User: What surface does this nanobody cover on its target, a bacterial ABC-type polar-amino-acid transporter?

Target: MTTPMISAQNVHKSFGQFEVLKGIDLEVQPGEVACLLGPSGSGKSTFLRCVNHLDKATAGRLYVDGELIGYREKNGILYEISEKQAAQQRSDIGMVFQSFNLFPHRTVVENIIEAPMQVKKVPEDKARKRAMELLDEVGLAAKADNYPVQLSGGQQQRVAIARAVAMDPKLMLFDEPTSALDPELVGEVLRVMKDLAAQGMTMLVVTHEMGFAREVADKIFFMDGGVVLESGTPVEVLDNPQQPRTKEFLSSLL

Starting nanobody: EVQLLESGGGEVQPGGSLRLSCAASGFTVSDNVMSWYRQAPGKQREWVSTILPNGIIRYAESVKGRFTISRDNAKNTLYLQMSSLRAEDTAVYYCAKFETRGGYRSPFSPDNYWGQGTLVTVKP

Co-folded model of the target and the binder:
Amino acid sequence: MTTPMISAQNVHKSFGQFEVLKGIDLEVQPGEVACLLGPSGSGKSTFLRCVNHLDKATAGRLYVDGELIGYREKNGILYEISEKQAAQQRSDIGMVFQSFNLFPHRTVVENIIEAPMQVKKVPEDKARKRAMELLDEVGLAAKADNYPVQLSGGQQQRVAIARAVAMDPKLMLFDEPTSALDPELVGEVLRVMKDLAAQGMTMLVVTHEMGFAREVADKIFFMDGGVVLESGTPVEVLDNPQQPRTKEFLSSLL
Amino acid sequence: EVQLLESGGGEVQPGGSLRLSCAASGFTVSDNVMSWYRQAPGKQREWVSTILPNGIIRYAESVKGRFTISRDNAKNTLYLQMSSLRAEDTAVYYCAKFETRGGYRSPFSPDNYWGQGTLVTVKP
């Protein structure tokens, strides 16, 4: 055991006077799959966005692979890094959104090669070869020249996963990746996520898919009111919850 | 040069046991993400089990409680102990090494290495 992949130390986030995160403490080790559970408004998506510096934490320290996210420290004072530096930090972190966020005017393969070509300066022929390999892995090689509108939501999300993986991230963040999908399409996306976990990807996942959490998660963090109320293995949290609010949340998902 | 050599396959009756071995050379097994996959005739390759350098172990739901992944660092060998075998476990079993980048996994990498496979047949 060495450096945690994610280390959150008393992380706060406010939007004006509304404090969404009220001191988050958690760690995720390299290769671990962690799931964030909790009711709407508990701060799960805000925390994910802070990890990727899409939302700026207002206090505390957040590290990814030992690197302080969004700030540099000098003489005990934190200074915000430049947007260019923040973009460099984000290039090592994959993020998959509920809403897919594919470019509708670009084909499937063009969506996947854009960032490797523009950010990592990968030659187009190498980027396309890698994209086709990734599409094959997610079961969409035949769709490479299609546009997002021609895809189901499940297919679009698998493309979004392939796009994120194309950057060779050290960490993958998933923000409710199946919540907007028709039930019959959920399994397609979960299978790809299970394959990532099976191959040792470090993952932090906001999800209500308890079957996925039971099968692949190493840690569950239950969030409520901007804090982590309870954490542990799936057995400890899902089967033997100790906090009344955890029990109430799990009973409402049935 | 990375090499993975599976052995231990064969025919077995339902309910039987087998132990698969994957002898590795060119890298250290305990420093890498190591997995077993299987492929039945006419089907896609299916994940079976993974062990990470830090000792995290995962199993596919279909084999949980019946299969045990392990490694022997002195022999640089990965194992899969299979018990309570069923007809649906019939497949070619592959050992896989997944590429690391600075202590992390880069899944779906073209630089991953696969063995040649060993056939397990569970009689009907």

Model: It covers the end of a target helix, Asp195 to Gln199, the following loop, and neighbouring helices and loops. All structures and outcomes here are computed, so experiments might show something different. Numbering is sequential along each chain rather than by an antibody scheme.

User: If we swap in Ser106Ile, does the binder hold on any differently?

Model: Yes, it is predicted to hold better. This CDR3 position gives up a hydrogen bond to target Asp168, and isoleucine only grazes Arg130 and Gln199. The benefit may lie nearby, as binder Phe108 and Pro110 gain packing against target Val192 and Glu133, respectively. This mutant becomes the working design.

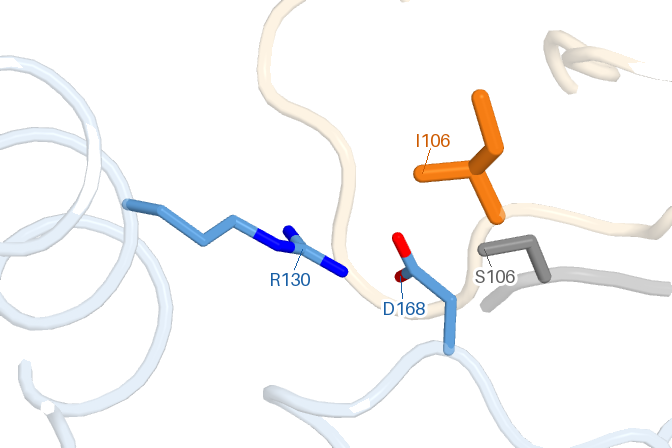
Ser106Ile, with the old side chain gray, the new one orange, and target Arg130 and Asp168 blue. The close-ups each come from a single predicted structure, whose polar contacts are dashed; the text follows the consensus of the predictions, so the two can differ.

User: Does Phe108Ala cost us any binding?

Model: Yes, predicted binding falls sharply. The CDR3 phenylalanine lies against target Leu134, Glu137, Val192, Asp195, Leu196 and Gln199. Alanine yields no reliable binding arrangement, probably because a methyl group cannot fill this largely hydrophobic pocket.

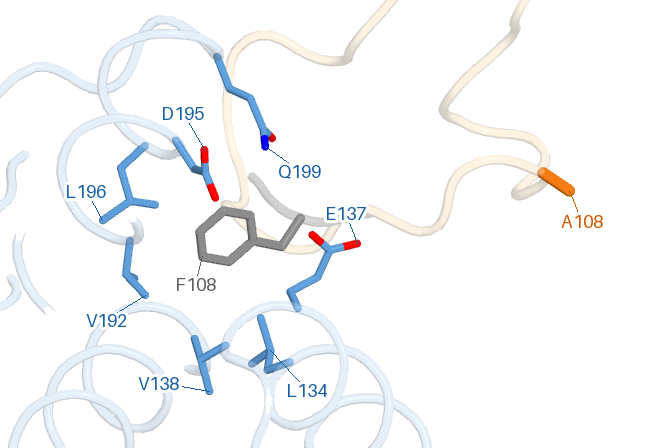
Phe108Ala overlaid on the earlier pose, near target Leu134, Val192 and Leu196.

User: Is Val33Trp a neutral change?

Model: Yes, it is modelled as neutral. In CDR1, valine touches target Gln199, whereas tryptophan touches Gly200. Binder Thr50, Lys64 and Phe98 lose contacts, perhaps offsetting anything the ring adds. Valine stays.

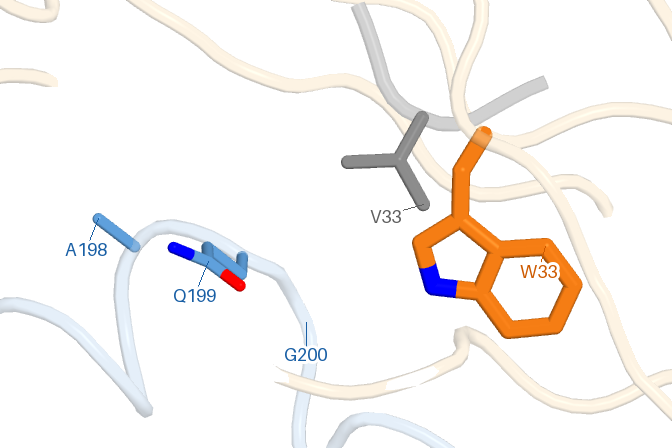
Val33Trp beside target Ala198, Gln199 and Gly200.

User: I only have budget for mutants that improve binding. Does Phe108Met qualify?

Model: It doesn't; predicted binding is flat. Methionine keeps the packing against target Leu134, Glu137 and Leu196, and reaches Val138 and Val165 in place of Val192, Asp195 and Gln199. A long, flexible hydrophobic chain apparently can stand in for the ring.

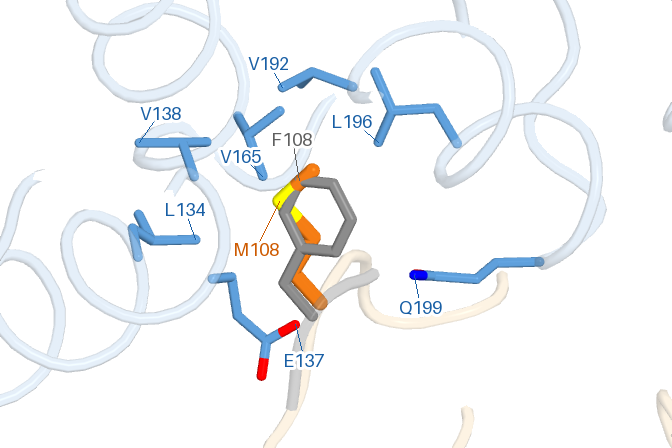
Phe108Met among target Leu134, Val138, Val165 and Leu196.

User: Does Phe108Val change the binder's hold?

Model: Yes, it is predicted to lose hold, and its placement becomes uncertain. Valine is hydrophobic but probably too short to span target Leu134 and Leu196 as phenylalanine and methionine do.

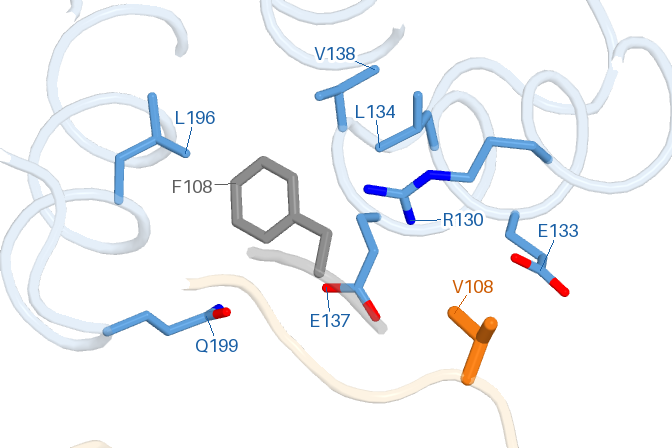
Phe108Val overlaid on the earlier pose, near target Leu134, Glu137 and Leu196.

User: Is there a cost to Tyr104Gln?

Model: No, computed binding holds. The CDR3 tyrosine hydrogen-bonds to and rests against target Lys170, which glutamine only brushes, so those contacts seem dispensable. With nothing gained, tyrosine stays.

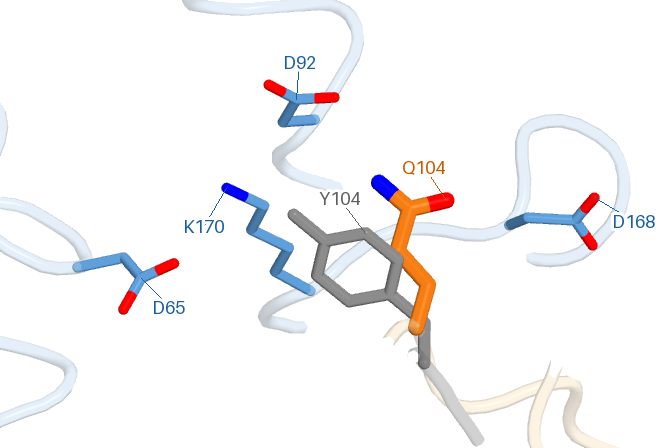
Tyr104Gln near target Asp65 and Lys170.

User: Is Thr50Trp neutral for binding?

Model: No, it is predicted to be very detrimental. In CDR2, threonine sits against target Ala198 and hydrogen-bonds to its backbone. Tryptophan gives no dependable complex; it lacks the hydroxyl and probably crowds the helix end.

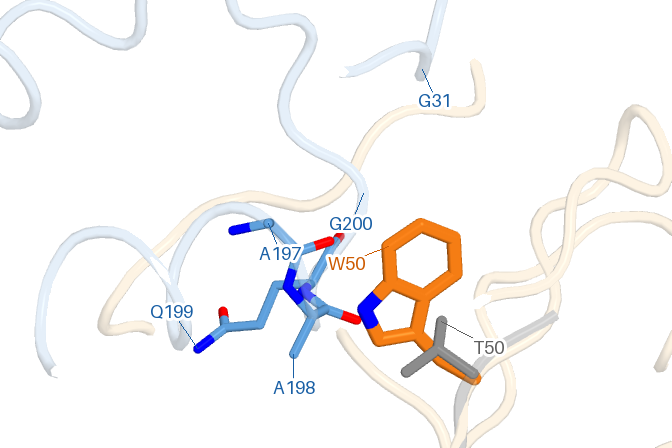
Thr50Trp overlaid on the earlier pose, beside target Ala197, Ala198 and Gln199.

User: Does Val33Leu qualify as an improvement?

Model: It doesn't; predicted binding goes down. Valine touches target Gln199, while the leucine mutant cannot be placed with confidence. Since the larger tryptophan is tolerated, bulk alone is no explanation, and the contacts offer no other.

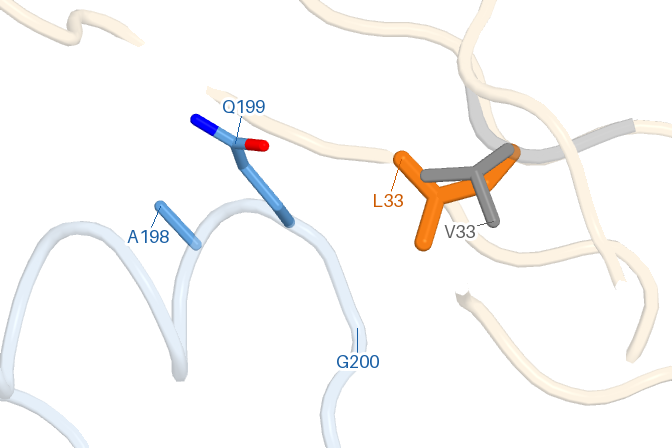
Val33Leu beside target Ala198, Gln199 and Gly200.

User: With Arg58Lys, does the binder hold on any differently?

Model: Yes, its modelled hold improves. This CDR2 position keeps its salt bridge to target Asp218 and its hydrogen bond to the Gly31 backbone, while a hydrogen bond to the Ala197 backbone gives way to packing. The slimmer lysine may fit the same charge in more comfortably, though contacts also shift elsewhere. It joins the working design.

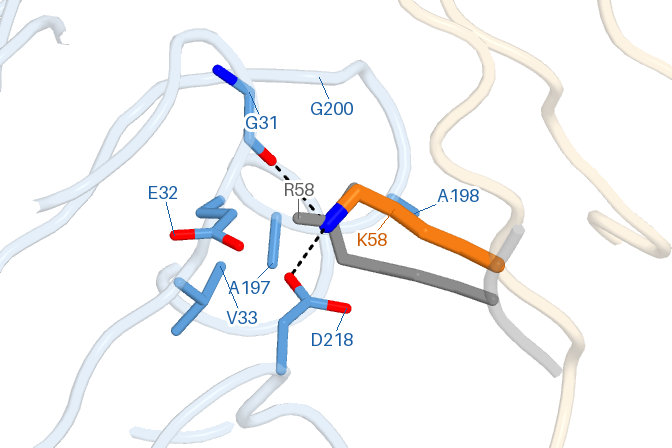
Arg58Lys with target Gly31, Ala197 and Asp218.

User: Does Leu52Tyr cost us anything?

Model: Yes, a great deal of predicted binding. The CDR2 leucine rests on target Gly31 and Gly200, where the lack of side chains lets it approach the backbone. Tyrosine leaves the docking unresolved, perhaps because its long, rigid ring cannot fit there.

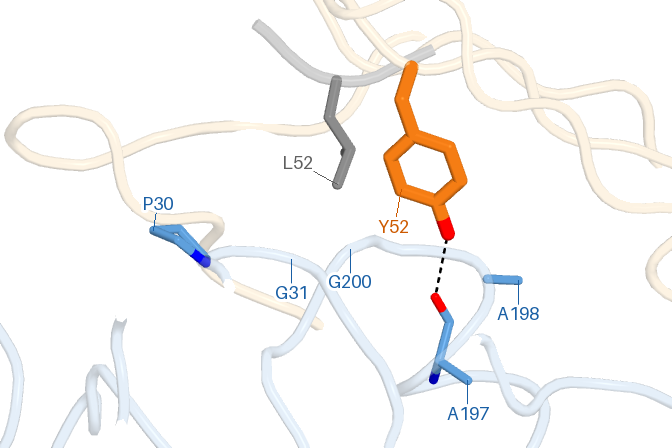
Leu52Tyr near target Pro30, Gly31 and Gly200.

User: Is Asn54Gln a neutral replacement?

Model: No, it is computed to be detrimental. Both amides hydrogen-bond from CDR2 to the backbone of target Pro30, so the contacts don't explain the loss. The longer chain may simply cost more to hold still.

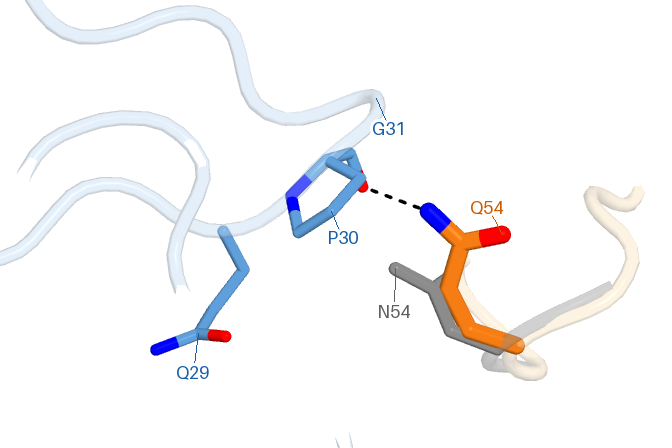
Asn54Gln beside target Gln29, Pro30 and Gly31.

User: Does Leu52Gly earn a place in my budget?

Model: It doesn't; expected binding drops steeply, with no trustworthy pose. Glycine removes the side chain that covers target Gly31 and Gly200 and may loosen CDR2. Together with tyrosine, it suggests this spot needs a medium-sized hydrophobic residue.

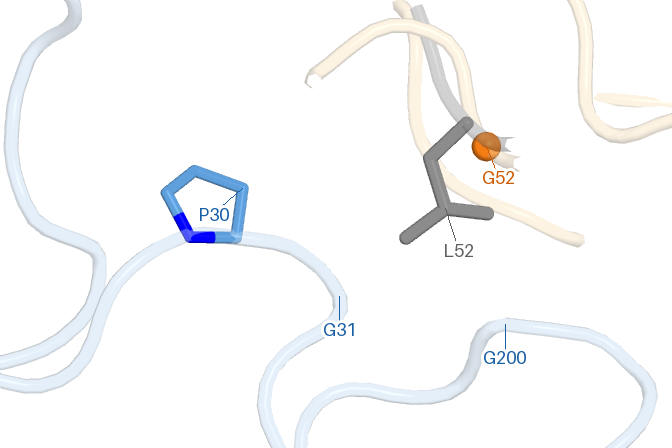
Leu52Gly near target Pro30, Gly31 and Gly200.

User: If we swap in Lys58Tyr, does the hold change?

Model: Yes, it is predicted to be far weaker, and no clear binding mode emerges. Tyrosine cannot replace lysine's salt bridge to target Asp218, and its ring may fit poorly beside Gly31.

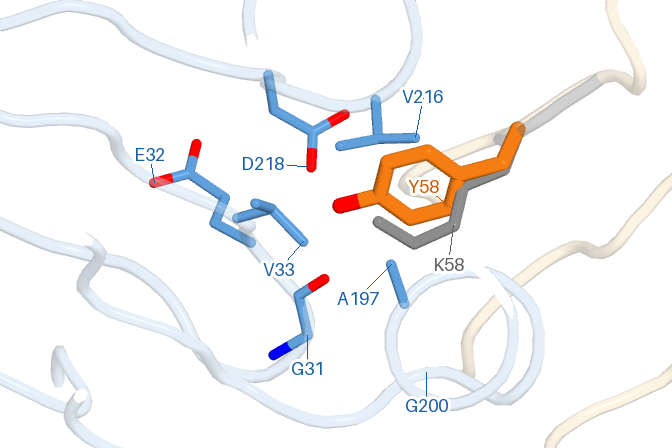
Lys58Tyr overlaid on the earlier pose, near target Gly31 and Asp218.

User: Do we give up any binding with Arg101Tyr?

Model: Yes, modelled binding declines. The CDR3 arginine forms a salt bridge with target Asp168, whereas tyrosine makes no consistent contact. That attraction apparently outweighs any repulsion between the arginine and nearby target Lys120.

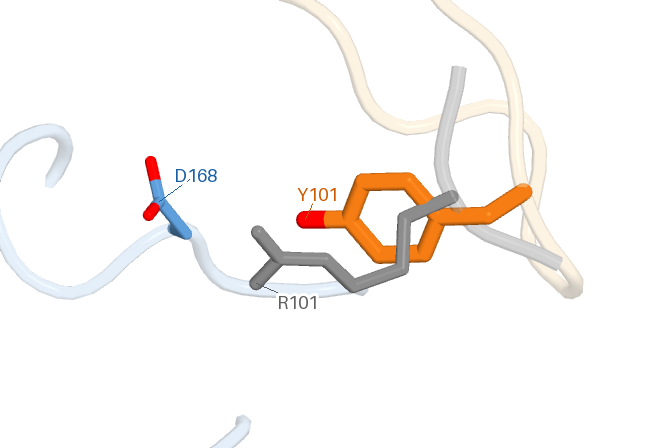
Arg101Tyr with target Asp168.

User: Is Asn54Trp neutral as far as binding goes?

Model: No, the prediction is detrimental. Tryptophan keeps the hydrogen bond to the target's Pro30 backbone and adds packing on Thr2 and Pro30, while binder Tyr104 shifts from target Pro30 to Lys170. The cause is unclear, but with glutamine also worse, a compact residue may suit this position.

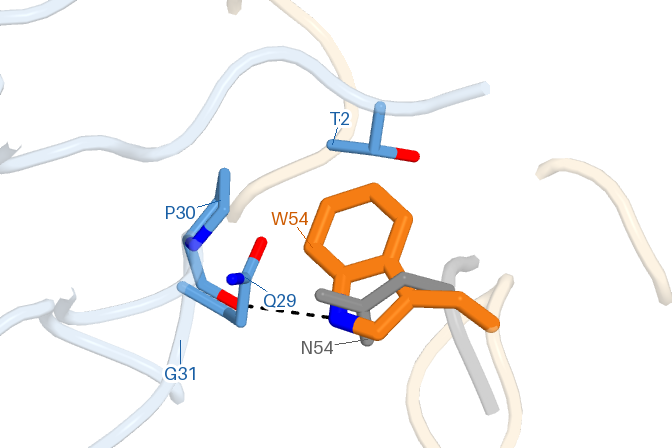
Asn54Trp beside target Thr2 and Pro30.

User: Does Arg105Leu qualify for the budget?

Model: It qualifies; predicted binding rises greatly. The CDR3 arginine hydrogen-bonds to and lies against target Gln199. Leucine loses the bond, keeps the packing and reaches Met201. A nonpolar chain probably suits that methionine and avoids the cost of partly burying a charge. Binder Glu61 and Arg101 also no longer sit near like charges on the target, which may help. The working design takes this replacement.

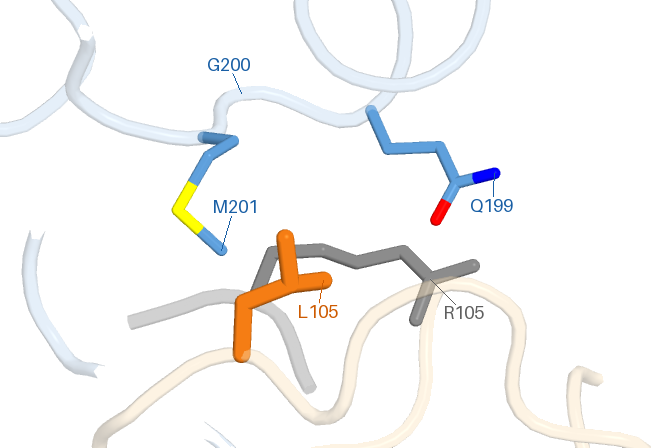
Arg105Leu with target Gln199, Gly200 and Met201.

User: Does the binder hold on differently with Lys58Ser?

Model: Yes, it loses much of its predicted hold and has no convincing placement. Serine is uncharged and probably too short to reach target Asp218 or Gly31. As with tyrosine, the missing salt bridge is a likely cause.

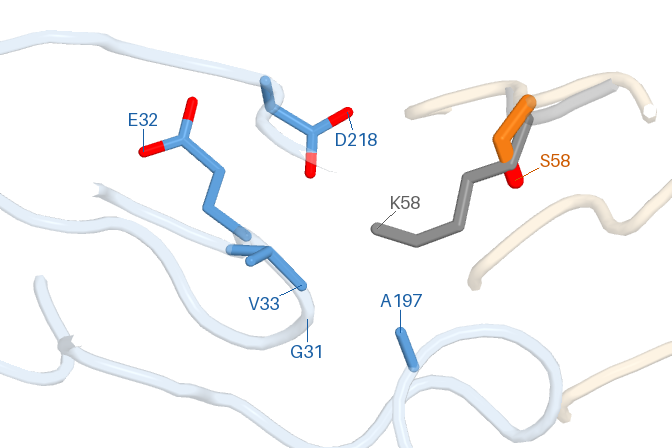
Lys58Ser overlaid on the earlier pose, near target Gly31 and Asp218.

User: Which design comes out best overall?

Model: Ser106Ile+Arg58Lys+Arg105Leu, which has a confidently modelled interface and is predicted to bind far better than the start.

Its sequence: EVQLLESGGGEVQPGGSLRLSCAASGFTVSDNVMSWYRQAPGKQREWVSTILPNGIIKYAESVKGRFTISRDNAKNTLYLQMSSLRAEDTAVYYCAKFETRGGYLIPFSPDNYWGQGTLVTVKP

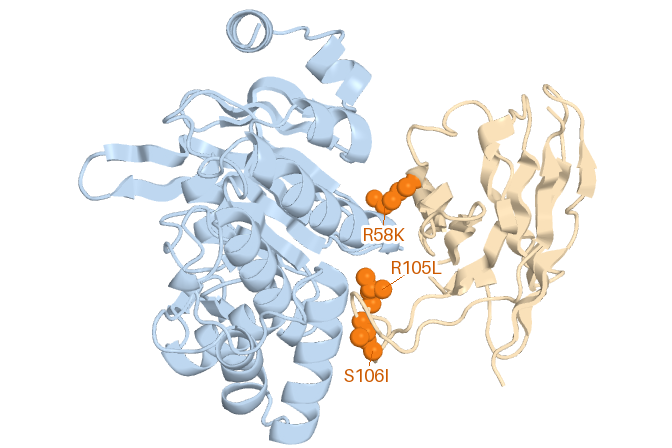
The final complex, with the target pale blue, the binder pale orange and the side chains that differ from the start as orange spheres.

User: What does this target want from a binder?

Model: In CDR3, the predictions favor a large hydrophobic residue at 108, phenylalanine or methionine, against target Leu134 and Leu196. They also favor leucine at 105 against target Met201, isoleucine at 106, and arginine at 101 opposite target Asp168. Binder position 104 accepts glutamine as well as tyrosine.

In CDR2, they favor a close fit to the target's backbone: threonine at 50 by Ala198, leucine at 52 on Gly31, and asparagine at 54 by Pro30. Binder position 58 appears to need a positive charge facing target Asp218, preferably lysine.

The predictions argue against shortening 108 to alanine or valine, removing the charge at 58 or 101, putting leucine at 33 or glycine at 52, lengthening 54, and placing aromatic rings at any of these CDR2 positions.